# Substitutions in a nanobody against an ABM domain-containing protein

Our target is an ABM domain-containing protein from a Caldilineaceae bacterium: MAWSTVVEFVHEYIVRDEARGRFELTFGPGGAWSNLFTRAAGFRGITVLRDKHTPQRFLTIEVWDSEEVRAAALHDHATAYAELEASLHPWIESSAAIGVFGIVNEATVRPPGSPRRRSADGTRGGRRPPHA

Our starting nanobody, numbered sequentially along its chain: QVQLQESGGGLVQAGGSLRLSCAASGTTFRYFSFGWYRQAPGKERELVASISRDGSTYYADSVKGRFTISRDNAKNTVYLQMNSLKPEDTAVYYCAVLLGLFFGGRPEVLYWGQGTQVTVSS

Predicted complex (target, then binder):
Amino acid sequence: MAWSTVVEFVHEYIVRDEARGRFELTFGPGGAWSNLFTRAAGFRGITVLRDKHTPQRFLTIEVWDSEEVRAAALHDHATAYAELEASLHPWIESSAAIGVFGIVNEATVRPPGSPRRRSADGTRGGRRPPHA
Amino acid sequence: QVQLQESGGGLVQAGGSLRLSCAASGTTFRYFSFGWYRQAPGKERELVASISRDGSTYYADSVKGRFTISRDNAKNTVYLQMNSLKPEDTAVYYCAVLLGLFFGGRPEVLYWGQGTQVTVSS
Repeated sequence: MAWSTVVEFVHEYIVRDEARGRFELTFGPGGAWSNLFTRAAGFRGITVLRDKHTPQRFLTIEVWDSEEVRAAALHDHATAYAELEASLHPWIESSAAIGVFGIVNEATVRPPGSPRRRSADGTRGGRRPPHA
Repeated sequence: QVQLQESGGGLVQAGGSLRLSCAASGTTFRYFSFGWYRQAPGKERELVASISRDGSTYYADSVKGRFTISRDNAKNTVYLQMNSLKPEDTAVYYCAVLLGLFFGGRPEVLYWGQGTQVTVSS
């Protein structure tokens, strides 16, 4: 059984109402944040969540192979990252690092709308811990 | 790889002063924010002061008016001037490279230093 080694970095942003669209574009596909790390070794992606009840509130979830890999990438791109952060300054009311997380491998729910996999492995529909 | 080396800790009597230094080895010092944290025995590590790339500062209420953080980009060094020291200031002090915006909320620490002991006697 392969263990997930990815880590997820979660940040919260409170974005000024007039800047929400620009914020979404910056962190979305093809945006300036994503493009900064598109070719970085060990970067796996970023997800942007907007709070449905508090539209100024966003979470970003960065997925990396490890904390060390992310730290190296940020160091290697420090100038461009600093410029990006400065450009966000007028858009952001507040921000916070929420935490660094690993995925817990005890999922009991298949995500809705997942593409069917073509695997012939008999364990496909019944992934379970080795005992129970 | 950024390495942080703290110095200037030691034993001092209450009411005294110390200046901590944090030398950063790395070519990107001016693009980072920095913080000083402290950890007393049995306590969680807490942010004491931070300084952004543009020189904006933050201080915990417990040290406001007594401590001053500063940076010298030419020397790649961050300082913490600690005046009017109290026994409650006794802790290991850590320098940290910070990431993220400082408009409130918890900053992200990218790199930690090894720490320097500050002991304030009665």

All structures and binding outcomes here are computed predictions, not measured results.

## Trial 1: G100→L

We begin in the nanobody's CDR3, with the starting design as the reference. G100, whose backbone hydrogen-bonds to target E85, becomes leucine. The variant ranks far lower and cannot be reliably placed on the target. Perhaps the loop, in this setting, relies on glycine's flexibility.

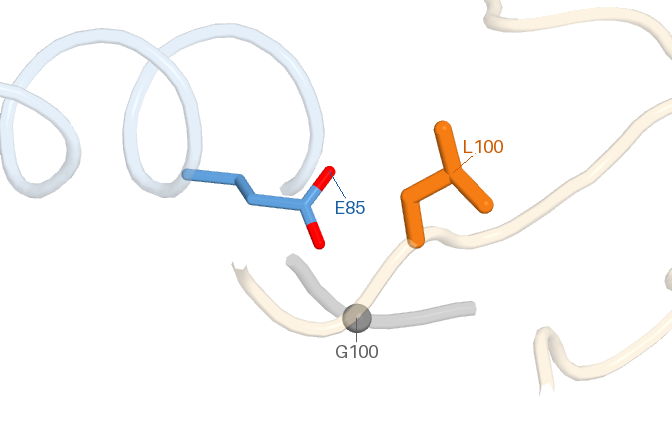
G100→L beside target E85, with the old residue gray, the new one orange and the target blue. In every panel, a dashed line is a polar contact in that particular model; the text goes by what most predictions agree on, which may be fewer bonds.

## Trial 2: E108→Y and Y111→T

Binder E108 lies against target F9, hydrogen-bonds to H11 and forms a salt bridge with R70. Binder Y111 touches target A71 and hydrogen-bonds to its backbone. With tyrosine at 108 and threonine at 111, predicted binding is far worse, and the placement is uncertain. Losing the salt bridge is a plausible cause, though either substitution could contribute.

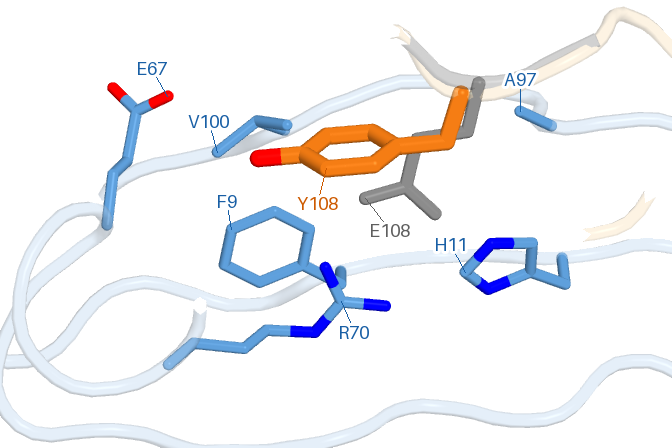
E108→Y overlaid on the reference pose, near target F9, H11 and R70.

## Trial 3: E108→I

Now the same glutamate changes alone, to isoleucine. The calculation strongly disfavors it, leaving no dependable contacts to inspect. Isoleucine can neither pair with target R70 nor hydrogen-bond to H11 through its side chain, which suggests that the carboxylate matters.

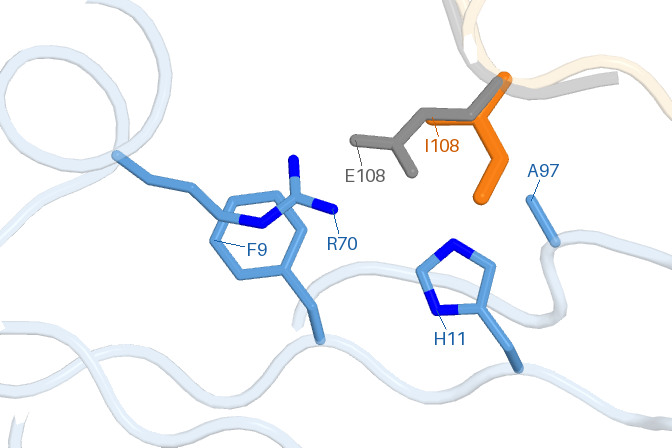
E108→I overlaid on the reference pose, near target F9, H11, R70 and A97.

## Trial 4: F32→E and R106→W

In CDR1, F32 rests against target A78, while CDR3's R106 pairs backbone to backbone with target A97. They become glutamate and tryptophan. This design ranks far lower, with no trustworthy arrangement. A charge beside alanine may be costly, as may a bulky ring beside the target's strand.

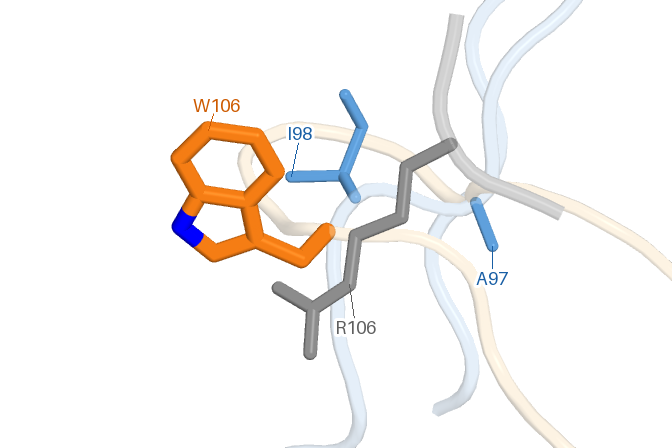
R106→W overlaid on the reference pose, beside target A97 and I98.

## Trial 5: G100→I and Y111→R

Isoleucine replaces G100, the partner of target E85, and arginine replaces Y111, the partner of target A71. The pair is predicted to bind worse. Its position is unresolved, so we cannot tell whether branching near the backbone or the added charge is responsible.

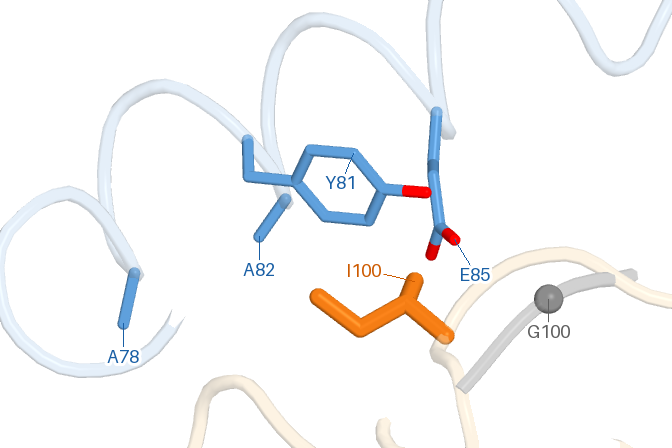
G100→I overlaid on the reference pose, near target Y81, A82 and E85.

## Trial 6: Y31→R and F103→I

Binder Y31 covers A78, T79 and A82 on a target helix, and binder F103 meets target H89, I92, E93 and S94. Changing them to arginine and isoleucine lowers the ranking. No reliable complex emerges, possibly because two broad aromatic surfaces disappear together.

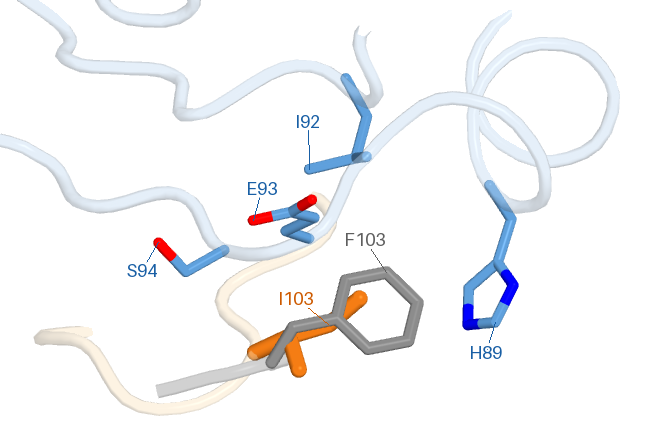
F103→I beside target H89, I92, E93 and S94.

## Trial 7: F103→P

Next, proline alone replaces F103, removing the ring that lies against target H89 and I92 through S94. The design ranks higher and becomes the reference.

Proline only grazes that patch, and binder Y111 loses its hydrogen bond to target A71. But notice binder R106: it gains backbone pairing with target S95 and contact with A96. Proline restricts the backbone, so it may shape CDR3 to lie along the target's strand.

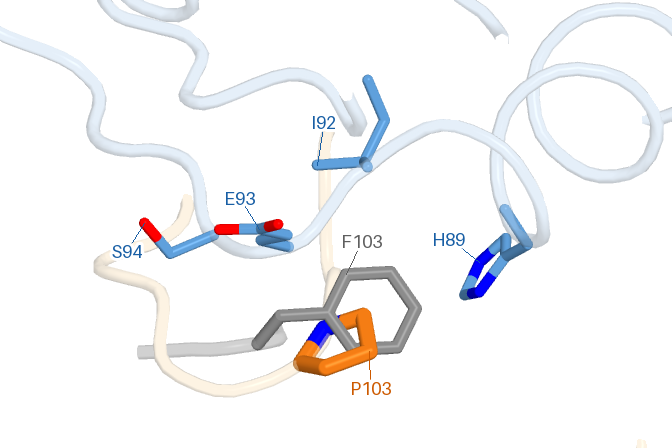
F103→P beside target H89, I92, E93 and S94.

## Trial 8: L99→Y and F102→S

Binder L99 sits against target L74 and Y81, while binder F102 reaches target Y13, L88, H89, I92 and S95. Tyrosine at 99 with serine at 102 is heavily disfavored by the calculation.

Tyrosine keeps leucine's partners, adding target H11 and a hydrogen bond to E62. Serine makes little contact, however, and the binder loses G100's bond to target E85 and L110's contact with target A71. Removing the phenyl ring may outweigh the gains.

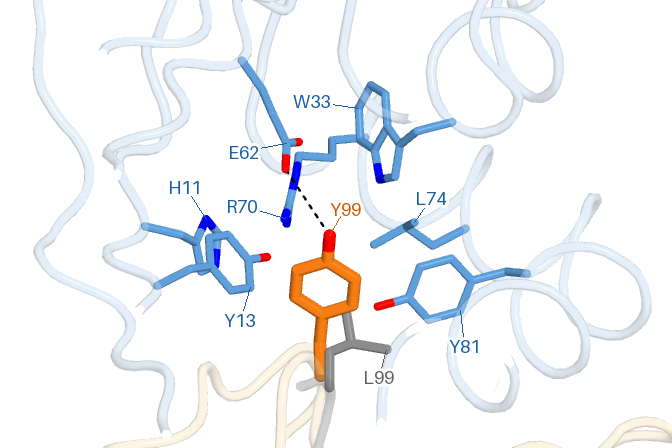
L99→Y among target residues including H11, E62, L74 and Y81.

## Trial 9: G105→Q

CDR3's G105, which just brushes target S95, becomes glutamine. Predicted binding falls sharply, and the nanobody's placement becomes doubtful. A long side chain may crowd the loop where it approaches the strand.

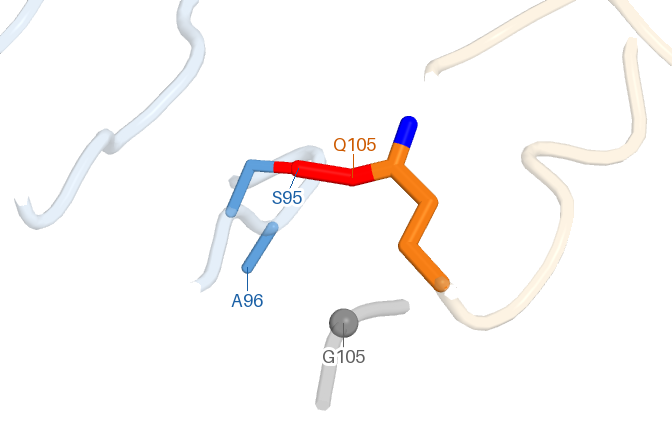
G105→Q beside target S95 and A96.

## Trial 10: R53→T and G105→K

CDR2's R53 touches target A82, hydrogen-bonds to its backbone and forms a salt bridge with E85. It becomes threonine, while G105, beside target S95, becomes lysine. The result ranks far below the reference, without a credible binding geometry. Threonine cannot supply the salt bridge, and lysine may share glutamine's problem of length.

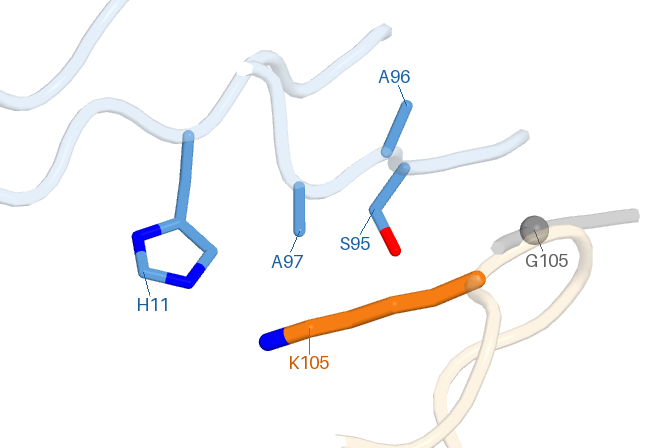
G105→K near target H11, S95, A96 and A97.

## Trial 11: R106→Y and Y111→F

Binder R106 now pairs with the backbone of target S95 and A97, touches A96 and makes a further hydrogen bond to A97. Binder Y111 leans on target A71. With tyrosine at 106 and phenylalanine at 111, the design is predicted to bind far worse.

Y106 merely skims the strand, F111 shifts to target H75, and binder T28 leaves target A78. Although binder G105 picks up backbone pairing with target S95, that probably fails to replace arginine's network.

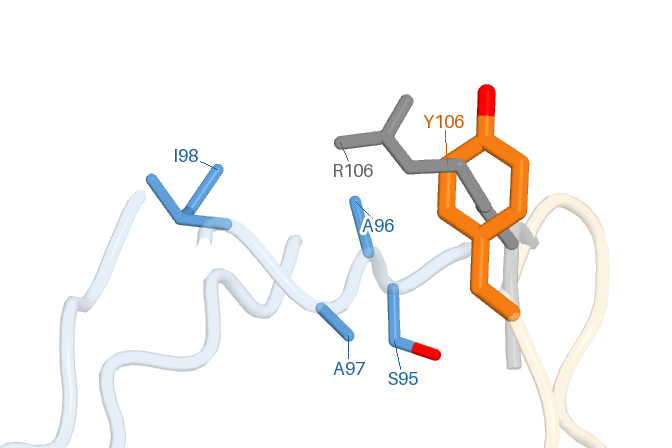
R106→Y beside target S95, A96, A97 and I98.

## Trial 12: Y31→F and L101→R

Binder Y31, against target A78 and T79, loses its hydroxyl, and binder L101, whose backbone hydrogen-bonds to target H89, becomes arginine. The ranking drops steeply. F31 keeps the same partners, whereas R101 loses that bond and only brushes target E85 and H89. This points toward position 101, without isolating it.

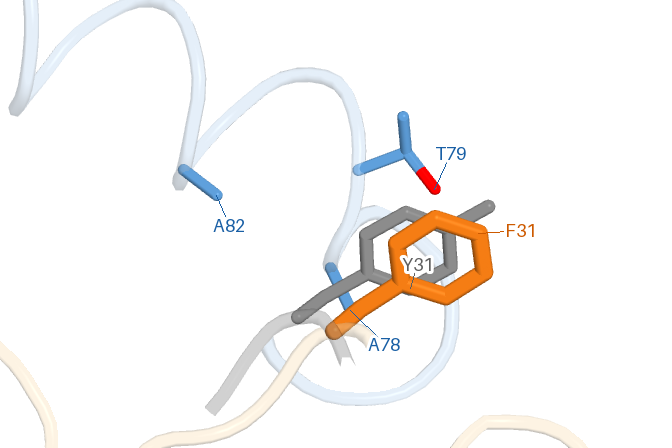
Y31→F beside target A78, T79 and A82.

## Trial 13: Y31→R and E108→V

Arginine replaces binder Y31, which faces target A78 and T79, and valine replaces binder E108, which engages target H11, R70 and A97. The calculation strongly disfavors the combination and settles on no clear complex. Valine lacks the carboxylate, so the result fits the other substitutions at 108, though arginine may add to the cost.

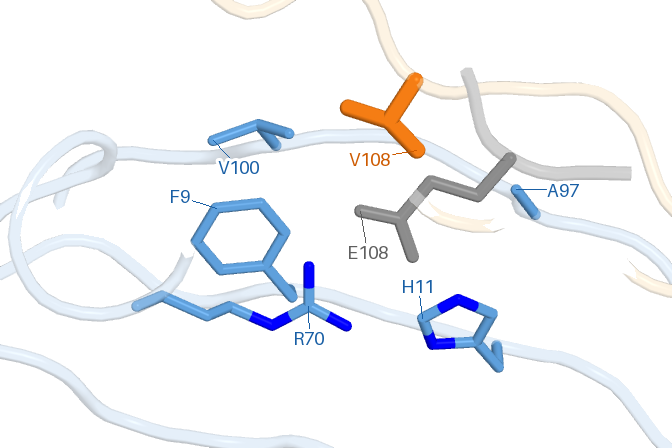
E108→V near target F9, H11, R70 and A97.

## Trial 14: R53→Y and R106→Y

Here two binder arginines become tyrosines: R53, at target A82 and E85, and R106, along target S95 to A97. This variant ranks far lower, and its contacts cannot be trusted. Rigid, neutral rings are probably poor stand-ins for flexible, charged side chains at one or both sites.

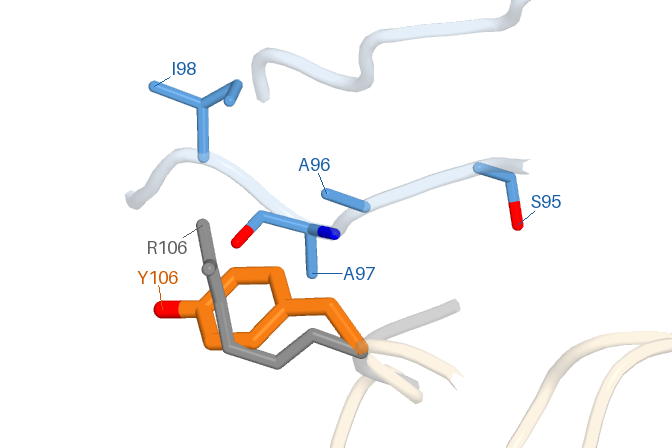
R106→Y overlaid on the reference pose, along target S95 through I98.

## Trial 15: F32→W and G100→L

Binder F32, now only lightly touching target A78, becomes tryptophan. G100, still bonded to target E85, becomes leucine. Together they are predicted to bind better, and both join P103 in the reference.

W32 lies against target H75 and A78. L100 keeps the backbone bond and adds contact with target H11, Y13 and E85, although binder L99 loses target L74. Both larger side chains seem to fill available space. Remember that G100→L alone ranks far lower in the starting design: its effect apparently depends on P103, W32 or both.

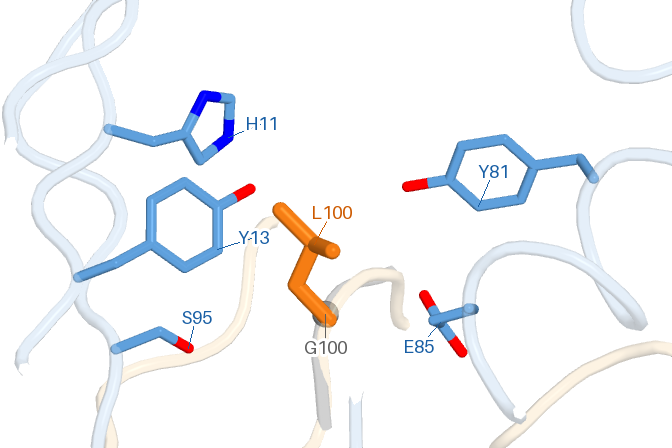
G100→L among target H11, Y13, Y81, E85 and S95.

## Trial 16: L101→F

Binder L101 has only glancing contact with target E85 and H89 in this reference. Phenylalanine in its place is disfavored by the calculation. The ring makes the same faint contacts, so they do not explain the decline.

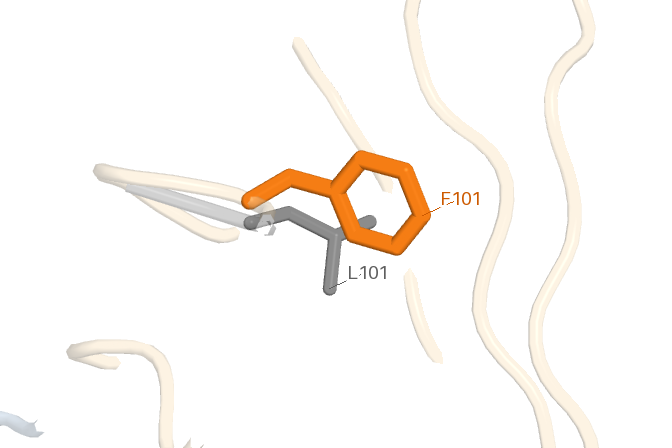
L101→F, with no target residue close enough to be drawn.

## Trial 17: G105→S and Y111→D

Binder G105 scarcely reaches target S95, and binder Y111 now only grazes target A71 and H75. With serine at 105 and aspartate at 111, the design ranks higher, and we carry both into the reference.

S105 nestles against target S95 and hydrogen-bonds to its backbone, while D111 hydrogen-bonds to target H75. Binder V2 and L110 also gain contact with H75, and P103 with target H89, though F102 loses target L88 and I92. Short polar side chains plausibly suit both sites, with serine fitting where glutamine and lysine may be too long. We cannot divide the credit.

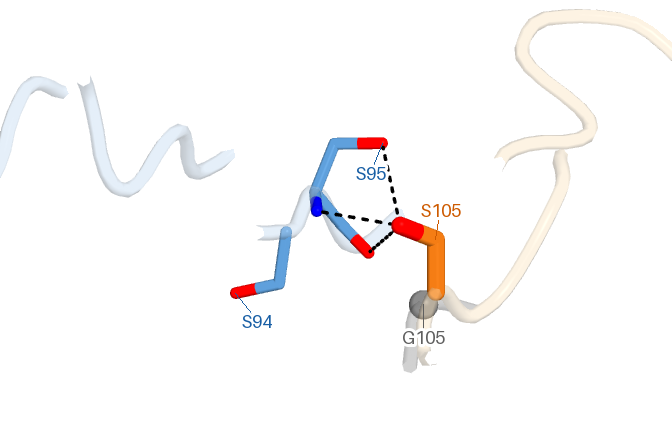
G105→S beside target S94 and S95.

## Trial 18: P107→V and L110→Y

Binder P107, at the edge of target A97, becomes valine, and binder L110, seated among target A71, L74 and H75, becomes tyrosine. Predicted binding is much worse, with no dependable placement. Losing proline may loosen the loop, or tyrosine may be too large for leucine's seat.

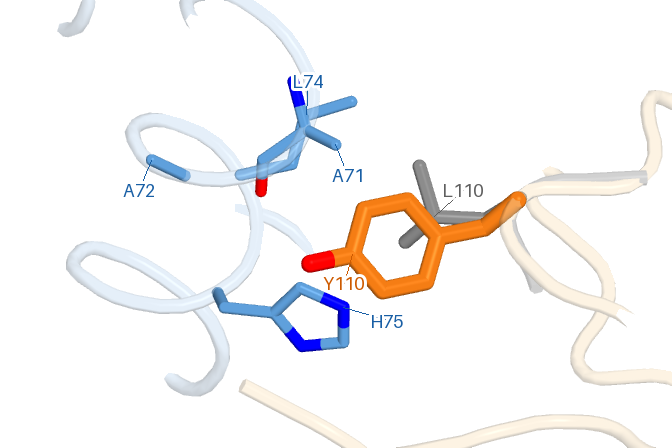
L110→Y overlaid on the reference pose, near target A71, L74 and H75.

## The design with F32→W, G100→L, F103→P, G105→S and Y111→D

Our best design is the reference from trial 17. It ranks far above the start, and its interface is predicted with confidence.

Its sequence: QVQLQESGGGLVQAGGSLRLSCAASGTTFRYWSFGWYRQAPGKERELVASISRDGSTYYADSVKGRFTISRDNAKNTVYLQMNSLKPEDTAVYYCAVLLLLFPGSRPEVLDWGQGTQVTVSS

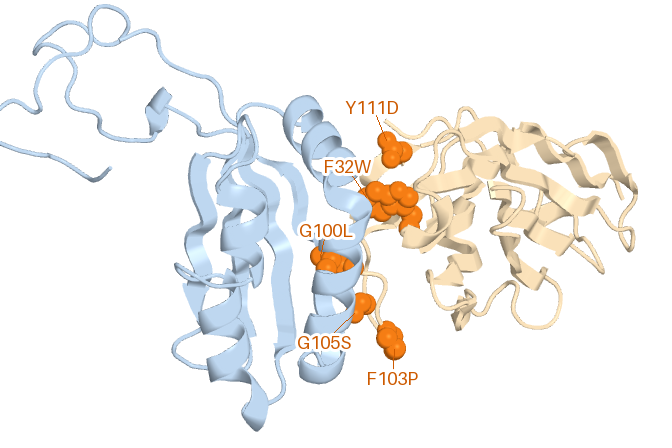
The final complex, with the target pale blue, the nanobody pale orange and the substituted side chains as orange spheres.

## What this target wants from a binder

So what do the predictions favor? Along the target's strand, they favor a CDR3 that pairs backbone to backbone with S95 and A97. That means arginine at binder position 106, supported by proline at 103 and a small residue such as serine at 105. Glutamate at 108 supplies the partner for target H11 and R70.

Against the target's helices, they favor binder aromatics Y31 and W32 around target A78, with T28 alongside and R53 at target A82. Binder leucines 99, 100 and 110 provide nonpolar contact, and D111 offers target H75 a hydrogen bond. Binder F102 meets target H89. Many of these preferences rest on paired substitutions, so hold them loosely.

The predictions disfavor removing the carboxylate at 108, putting long side chains at 105, and exchanging binder L101 for phenylalanine. Every combination tried with an aromatic at 106 also ranks far lower. Finally, judge each substitution in its setting: leucine at 100 is disfavored alone, yet belongs to the highest-ranked design.